The target is an acetyl esterase from Pseudomonadota.

Target sequence: MSPTLTCTPPQPNAPRALSLRARLLLWFYRHIVKARLAKPMELARVQALLTRLDRWLGGGGKGFKREPISAHGVAADWISIDAPGSDRVILYLHGGGFMFRTPRLHARLAARLCRTLGARALMPHYRLAPEHPLPAAHEDCFAAYRWLLDQGQDPARIIVIGDSAGGLLALATLQRIRDAGLPLPACAVMFSPGTCVDAIRQLDPRATENDPMIGAGALDLLQRTVVAEVAMHDAAVSPCAGSLHGLPPLLLQAGSTEVLLHQSQIAAAQAHNAGTHAELQIWPHMPHVWQAVHWLPEARQALACVGEFVERHSQTQANASRAQTSTSPQAQTSGRSTEHKDFL

Starting binder: MSILEILKKLSPDEVIELLDYKHENGLIKGFRPVENKGKLFFAFLLNDGSILAMTFDVDKDDNEFDFEELDEDSEVYKKVKKVIEEVAEL

Predicted starting complex, target first:
């Protein structure tokens, strides 16, 4: 096997040149996809399109299995690879604006995370708006975490990961775990997350001008279908309206031109002020949830950084005792150049 | 030297300029990335129904790309055209 990619997160004052594939992808998003997402959108037509695209583009994933189960009454998929290499478990909370699901496409991203982390993943099919307004999705994600504990999963080896709306659910699920007095997972990772519903409510169409993919129509659909039903400052739904104290370590990855970038900045600052360890990586020009684009060099690089972060903050058989002896966040750093060939 | 061999020598900036030119002048019906069997295609659906594709081996260096005209009978041609047509129905 080729060596694992080294994590080289972007530096604020050391610009990184975009790959040609990234430039082509951004062109496609800005000129083809965004134009459609700028127009007024009808929920049922978007659902139908995403179902067809998921069937067409998501089918036939190789090197992993997707097995349906029920986790305390919540439909879910177990996603497993042939030789995971560790006993880590991912609770993967998918994006889709709380309204949509692409289970085959998201399973492919989850499988890549399983390979990176040496894990298997549980992906709940949480209830969707508008049929089930928030916090129904929150309740289902929390129930799925409780189910993992009831199955005997070691919380020190559970990683909560979510993209976009699923990133909001990841953070909100951590808050519910803390408030219920349950054992916290090792850490959480969020890709292009929402974190603050009140801030999303206040965005106007011009906020999408620099976003390579999200257009005014997509923002409007989210605002009127989901956000309009959420009360101001509702801590049961909106993580920023609650406290971020006492959470496990957080990694947030966001593109520099995303309309949701400020969402990650709010959460990182709030976590810092509450004494929670949070790492924010701002990747130049990356589009919404670019980590899902497996052939993109920047996506591979971003996942390498996820691997390094999780290695520092989750227990395996080999590192369980070291986590108990750390006196500072950096005392047990595995190093940026740690090779992860044993995951494979 | 064939047109394909000339295209292979374009710099990244020139590739983007070519794409802008064809789009702005109505010379393509669609453009999209498609993966097939470990190969990535950035495909131009031209007005005459032919598909010119810029191709990458997903596992190789980003600077190692090629251009090819897709055979209308090939699996990848049919895949590209079908996806473009499905999205256009929105």
């Amino acid at each position: 096997m080729s060596p694992t990619l080294t994590c080289t997160p972007p530096q604020p004052n050391a610009p990184r040149a975009l790959s040609l594939r990234a430039r082509l992808l951004l062109w496609f998003y800005r000129h083809i996809v965004k134009a459609r997402l700028a127009k007024p959108m009808e929920l049922a037509r978007v659902q139908a399109l995403l179902t067809r695209l998921d069937r067409w583009l998501g089918g036939g994933g190789k090197g992993f299995k997707r097995e349906p189960i029920s986790a305390h009454g919540v439909a879910a998929d177990w996603i497993s690879i042939d030789a995971p290499g560790s006993d880590r478990v991912i609770l993967y909370l998918h994006g889709g604006g709380f309204m949509f699901r692409t289970p085959r496409l998201h399973a492919r991203l989850a499988a890549r995370l399983c390979r990176t982390l040496g894990a298997r993943a549980l992906m709940p099919h949480y209830r969707l708006a508008p049929e089930h307004p928030l916090p129904a999705a929150h309740e289902d994600c929390f129930a799925a975490y409780r189910w993992l504990l009831d199955q005997g999963q070691d919380p020190a080896r559970i990683i909560v990961i979510g993209d976009s709306a699923g990133g909001l659910l990841a953070l909100a699920t951590l808050q519910r775990i803390r408030d219920a007095g349950l054992p916290l997972p090792a850490c959480a990772v969020m890709f292009s997350p929402g974190t603050c519903v009140d801030a999303i409510r206040q965005l106007d169409p011009r906020a999408t001008e620099n976003d390579p993919m999200i257009g005014a129509g997509a923002l409007d659909l989210l605002q009127r279908t989901v956000v309009a039903e959420v009360a101001m400052h509702d801590a049961a739904v909106s993580p920023c309206a609650g406290s971020l104290h006492g959470l496990p370590p957080l990694l947030l990855q966001a593109g520099s031109t995303e309309v949701l970038l400020h969402q990650s900045q709010i959460a990182a600052a709030q976590a810092h002020n509450a004494g929670t360890h949070a790492e924010l990586q701002i990747w130049p020009h990356m589009p919404h949830v670019w980590q899902a684009v497996h052939w993109l060099p920047e996506a591979r690089q971003a996942l390498a950084c996820v691997g390094e972060f999780v290695e520092r903050h989750s227990q395996t058989q080999a590192n369980a005792s070291r986590a108990q002896t750390s006196t500072s966040p950096q005392a047990q750093t595995s190093g940026r150049s740690t090779e992860h060939k044993d995951f494979l | 030297m064939s047109i394909l061999e000339i295209l292979k020598k374009l710099s990244p900036d020139e590739v983007i300029e070519l794409l802008d030119y064809k789009h702005e002048n109505g010379l393509i019906k669609g453009f999209r990335p498609v993966e097939n069997k470990g190969k990535l295609f950035f495909a131009f659906l031209l007005n005459d129904g032919s598909i010119l594709a810029m191709t990458f081996d997903v596992d190789k260096d980003d600077n190692e790309f090629d251009f090819e005209e897709l055979d209308e009978d090939s699996e990848v041609y049919k895949k590209v055209k079908k996806v473009i047509e499905e999205v256009a129905e929105l």

Every structure and every shift in binding described here is computed, not measured.

The first step is I6K+L90A. The binder's Ile6, in helix 1, has no stable contact with the target, while its C-terminal Leu90 rests against target Leu49. The pair ranks better than the start and is kept. Lys6 makes no lasting contact either, and Ala90 only grazes target Arg36, Leu49 and Arg52. Elsewhere, contacts shift both ways, with binder Pro33 reaching target Trp56, but nothing at the changed positions explains the gain.

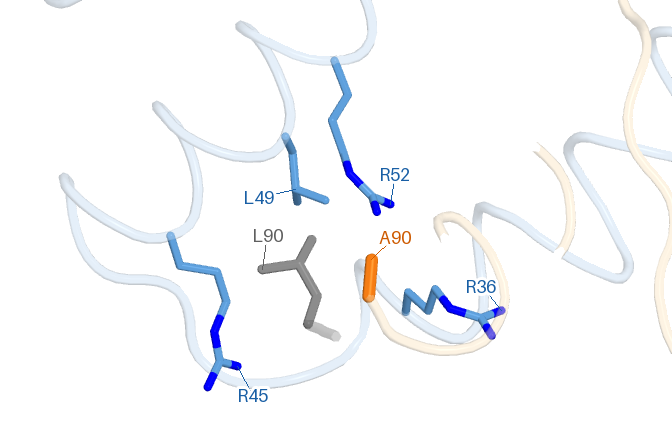
L90A beside target Arg36, Arg45, Leu49 and Arg52, with the old side chain gray, the new one orange and target residues blue. The close-ups each come from a single predicted structure, whose polar contacts are dashed; a bond that most other predictions lack is treated as absent in the text.

Next comes S2D+P12E. Binder Ser2 has no regular partner on the target, and Pro12, in helix 2, just brushes target Leu20 and Arg23. This step is predicted to strengthen binding, and both changes carry forward. Glu12 lies against Leu20 and forms a salt bridge with Arg23. Offering that arginine an acid is the likely benefit, though Asp2 may contribute.

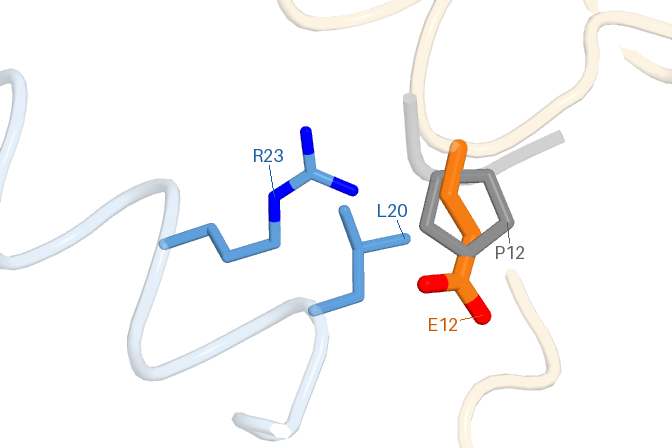
P12E with target Leu20 and Arg23.

L19H+E69L replaces a helix 2 leucine that leans on target Trp27 and a strand 4 glutamate outside the interface. The variant ranks far worse and is dropped. It yields no reliable bound structure, so new contacts can't be read. A polar histidine may be a poor substitute for leucine against the tryptophan ring.

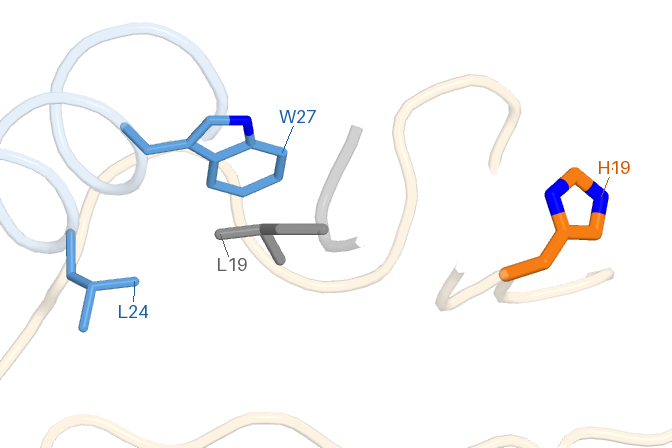
L19H laid onto the earlier design's pose, near target Leu24 and Trp27.

L19H+Y21F pairs the same change beside target Trp27 with one at binder Tyr21, which has no consistent target contact. It underperforms badly in silico and is discarded. Again the binder can't be placed with confidence. His19 is the common suspect in both steps, although it is never tested alone.

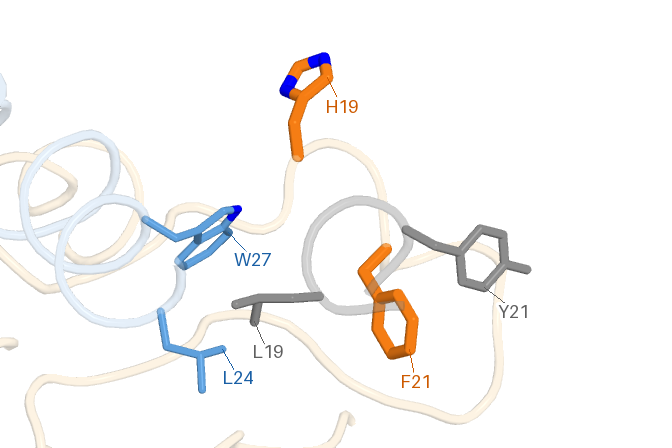
L19H+Y21F overlaid on the earlier design's pose, with target Leu24 and Trp27.

In I28Y+R32A, the binder's loop residue Ile28 starts without a stable partner, and Arg32, in strand 1, sits against target Phe28. By the model, the result is more likely to bind, and it becomes the best design so far. Tyr28 now meets target Ile32, and Ala32 keeps the Phe28 contact. Binder Leu19 also reaches target Leu24, while binder Glu89 pairs with target Arg52. Extra hydrophobic contact could help, as could removing a positive charge near target Arg36; the step doesn't separate them.

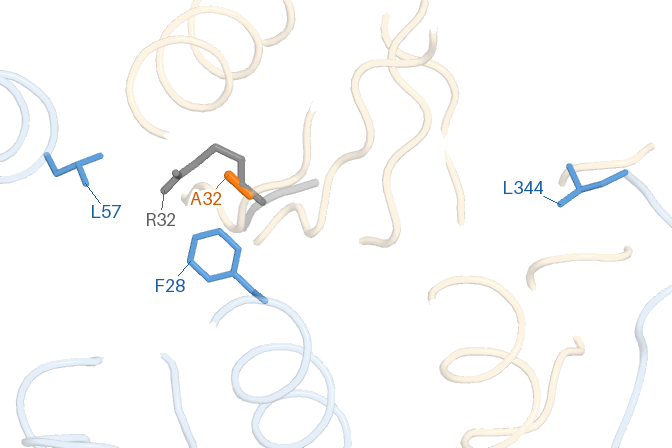
R32A with target Phe28 and Leu57.

K60A+D61M alters the loop after strand 3. Here the backbone of Lys60 hydrogen-bonds to target Arg21, and Asp61 touches target Pro297 and forms a salt bridge with Arg300. The ranking hardly moves, so neither change is kept. Met61 spreads over target Trp295, Pro297 and Arg300, and Ala60 largely lets go of Arg21. Neighbors seem to compensate, with binder Val58 bonding to Arg21 and Asp59 taking over the salt bridge.

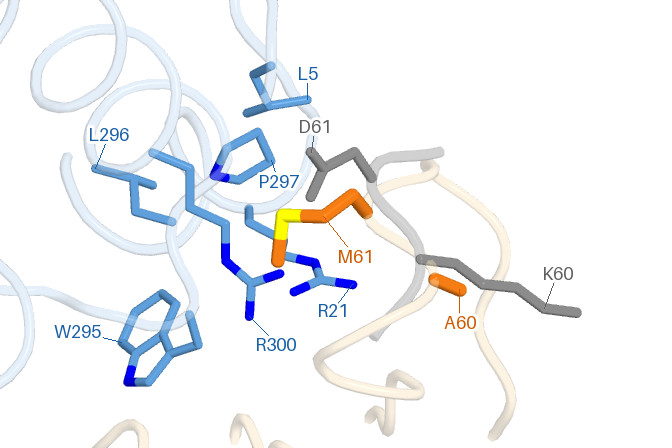
K60A+D61M among target Arg21, Trp295, Pro297 and Arg300.

A32S+K79L changes the alanine on target Phe28 and a helix 3 lysine lying along target Trp56. Predicted binding is about the same, and the pair is set aside. Ser32 only skims Phe28, and Leu79 has no lasting contact, which suggests that neither original contact contributes much.

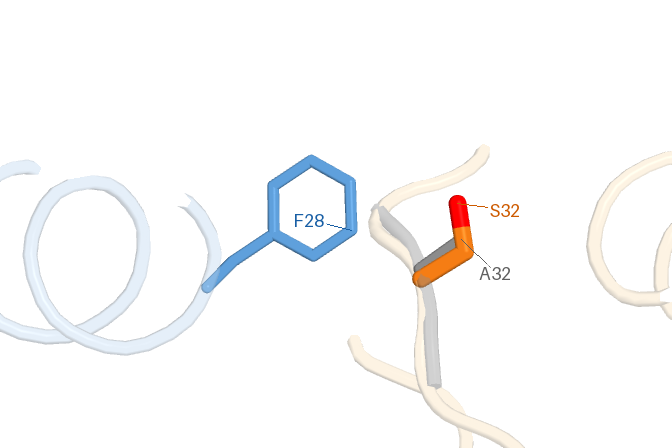
A32S next to target Phe28.

The next step, E14N+E17Y, swaps two helix 2 glutamates, neither in regular contact with the target. It ranks worse and is rejected. The replacements find no partners either, so contacts don't explain the drop. Losing two negative charges might matter against an arginine-rich site, or the helix itself might suffer.

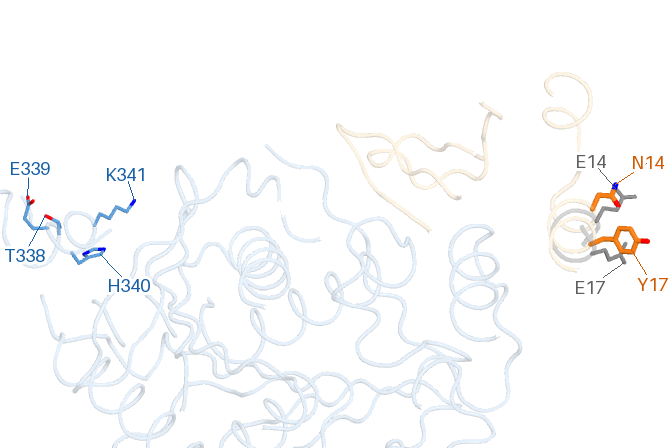
E14N+E17Y with target Thr338, Glu339, His340 and Lys341.

Y28F+K79F puts phenylalanine at the binder positions touching target Ile32 and Trp56, respectively. In silico it performs on a par with the best design so far, which stays in place. Phe28 of the binder only brushes target Trp27 and Ile32, while Phe79 keeps the Trp56 contact. An aromatic ring at 79 appears to offer little over lysine's long aliphatic stem.

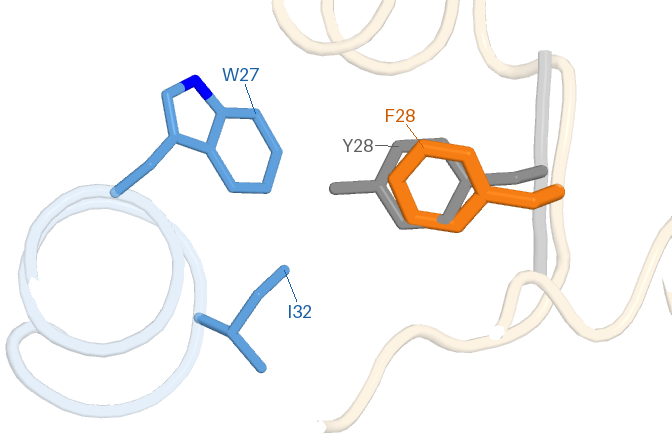
Y28F beside target Trp27 and Ile32.

E14R+Y21V changes two helix 2 residues that lack stable target contacts. It is predicted to weaken binding and isn't kept. Neither new residue engages the target, yet binder Leu19, Tyr28 and Ala32 lose their respective contacts with target Leu24, Ile32 and Phe28. The charge reversal may be unfavorable, or valine, a poor helix former, may disturb the local structure.

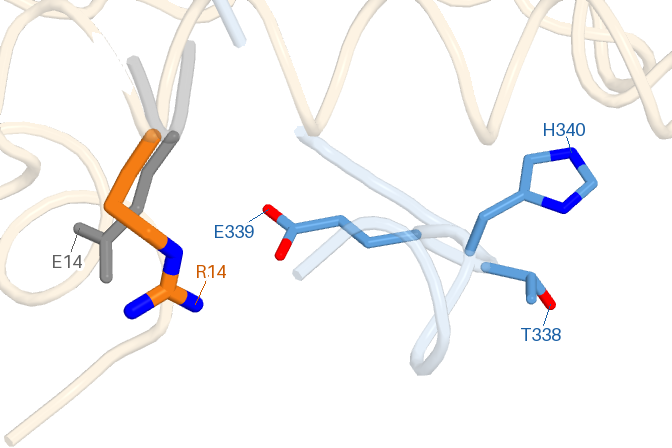
E14R with target Thr338, Glu339 and His340.

L27E+P33R involves a binder loop leucine with no regular target partner and a strand 1 proline nestled against target Phe28 and Trp295. The model finds this variant far less likely to bind, and it is dropped. No dependable pose emerges. Arginine plausibly brings too much bulk and charge to that aromatic patch, though Glu27 could also upset the binder's fold.

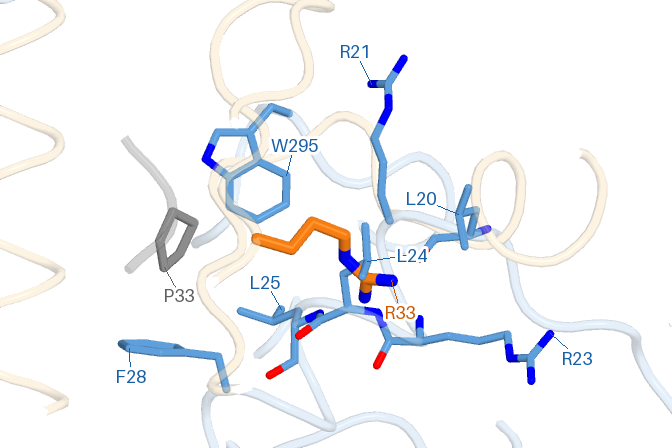
P33R placed on the earlier design's pose, near target Leu24, Leu25, Phe28 and Trp295.

With D59N+K79E, the binder trades a loop aspartate that grazes target Arg300 and the lysine on target Trp56. The result ranks about level and isn't adopted. Asn59 still grazes Arg300, while both Glu79 and binder Lys82 are off Trp56. This is another hint that contact with that tryptophan is dispensable.

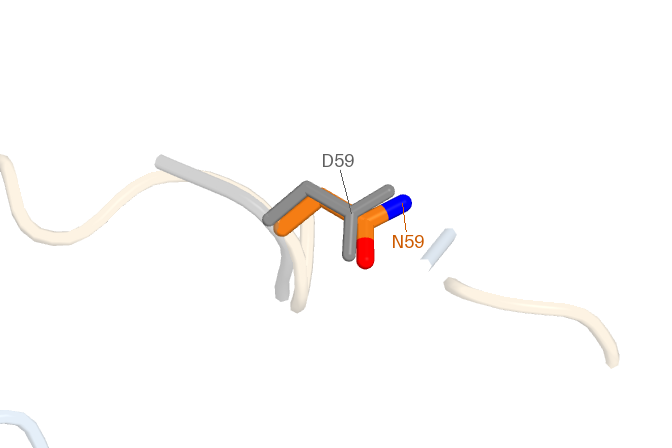
D59N, with no target residue close enough to draw.

K6I+A90L reverses the first step. At this point binder Lys6 has no stable contact, and Ala90 touches target Leu49 and hydrogen-bonds through its backbone to target Arg45. Predicted binding is essentially unchanged, so Lys6 and Ala90 stay. Leu90 lies against target Val33, Arg36 and Leu49, and Ile6 remains unengaged. The earlier advantage apparently depends on the rest of the sequence.

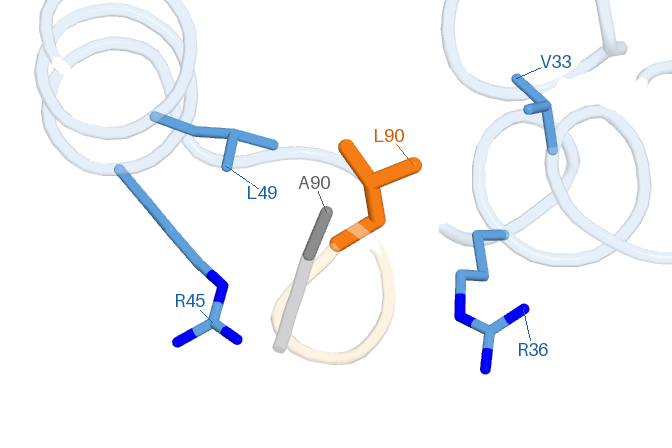
A90L among target Val33, Arg36, Arg45 and Leu49.

L19F+P33I replaces the leucine on target Leu24 and Trp27 and the proline on target Phe28 and Trp295. By the model, binding is about as likely as before, and the changes aren't carried forward. Both new residues keep the same partners. Set beside the His19 and Arg33 variants, this suggests that these positions need hydrophobic character more than one exact shape.

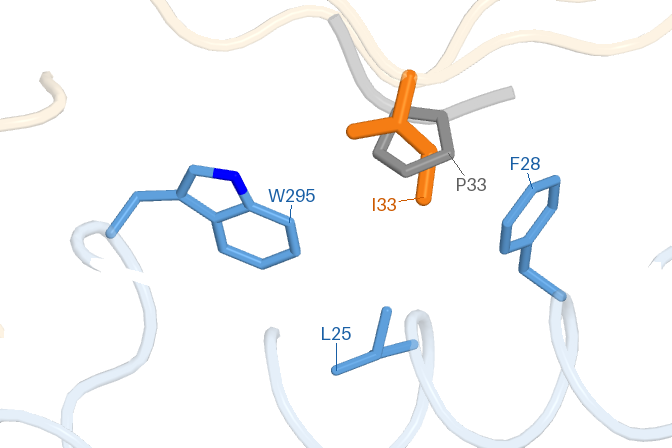
P33I with target Leu25, Phe28 and Trp295.

E14H+D62P changes binder Glu14, still without a regular partner, and the loop residue Asp62, which lightly touches target Arg21. It underperforms in silico and is discarded. His14 makes no stable contact. Pro62 settles against target Arg21 and Pro297, while binder Asp61 loses Pro297. Proline may reshape the loop, but this step also removes two acids, again including Glu14.

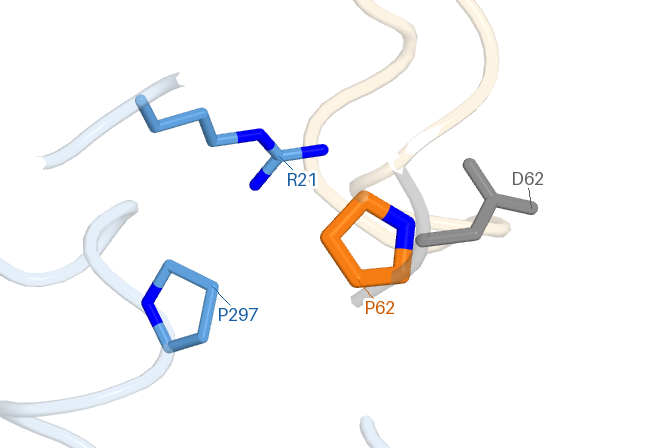
D62P beside target Arg21 and Pro297.

L10A+K60Q alters a loop leucine outside the interface and the lysine whose backbone bonds to target Arg21. The ranking is much the same, and neither change is kept. Gln60 preserves the hydrogen bond, as makes sense for a main-chain interaction.

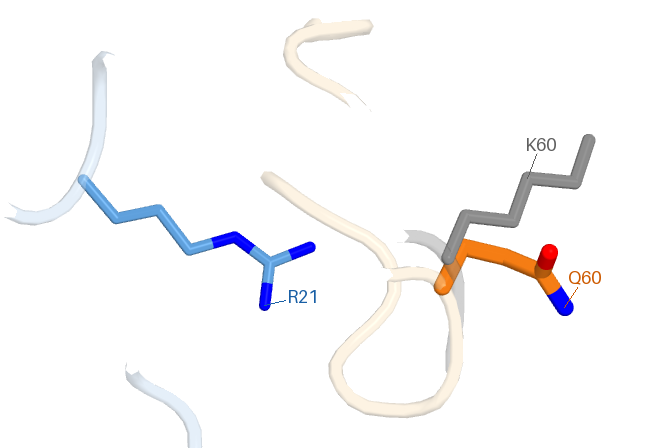
K60Q next to target Arg21.

The best design overall comes from the fifth step. It carries S2D+I6K+P12E+I28Y+R32A+L90A, ranks far better than the start and has a confidently predicted interface.

Final binder: MDILEKLKKLSEDEVIELLDYKHENGLYKGFAPVENKGKLFFAFLLNDGSILAMTFDVDKDDNEFDFEELDEDSEVYKKVKKVIEEVAEA

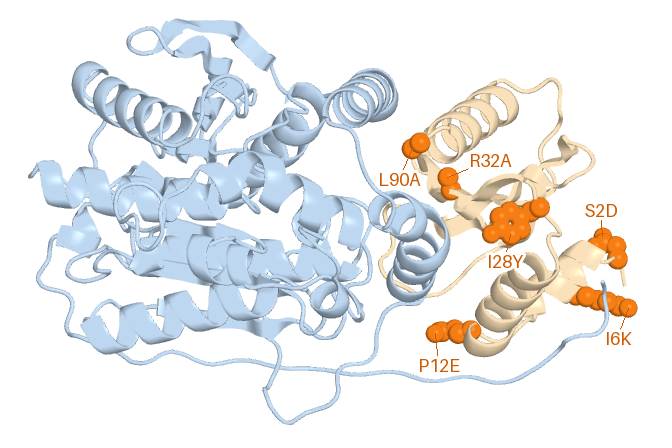
The final complex, with the target pale blue, the binder pale orange and side chains that differ from the start as orange spheres.

For this target, the predictions favor a hydrophobic center covering its Leu20, Leu24, Trp27, Phe28 and Trp295. The binder supplies that through Leu19, Phe31, Pro33, Leu40, Phe42, Met54, Phe56 and Phe65. Of these, only 19 and 33 are varied, and phenylalanine and isoleucine there are tolerated together. At the edge, the favored combination is an aromatic at binder position 28 and a small, neutral residue at 32.

Around that center, the predictions favor acids facing the target's arginines: binder Glu12 and Asp13 at Arg23, Asp61 at Arg300, and Glu86 and Glu89 at Arg52, although the Asp61 and Glu89 bridges look expendable. Binder Asp20 adds a hydrogen bond to target Trp27, and the binder's backbone at 57 and 60 holds target Arg21. Side chains at binder positions 59, 60, 79 and 90 seem forgiving.

The changes to avoid, by the model, are polar or charged residues at binder positions 19 and 33, and probably the loss of helix 2 acids. Every variant lacking Glu14 ranks worse, even though it has no stable target contact. Each of these warnings rests on paired changes, so the accompanying change may share the blame.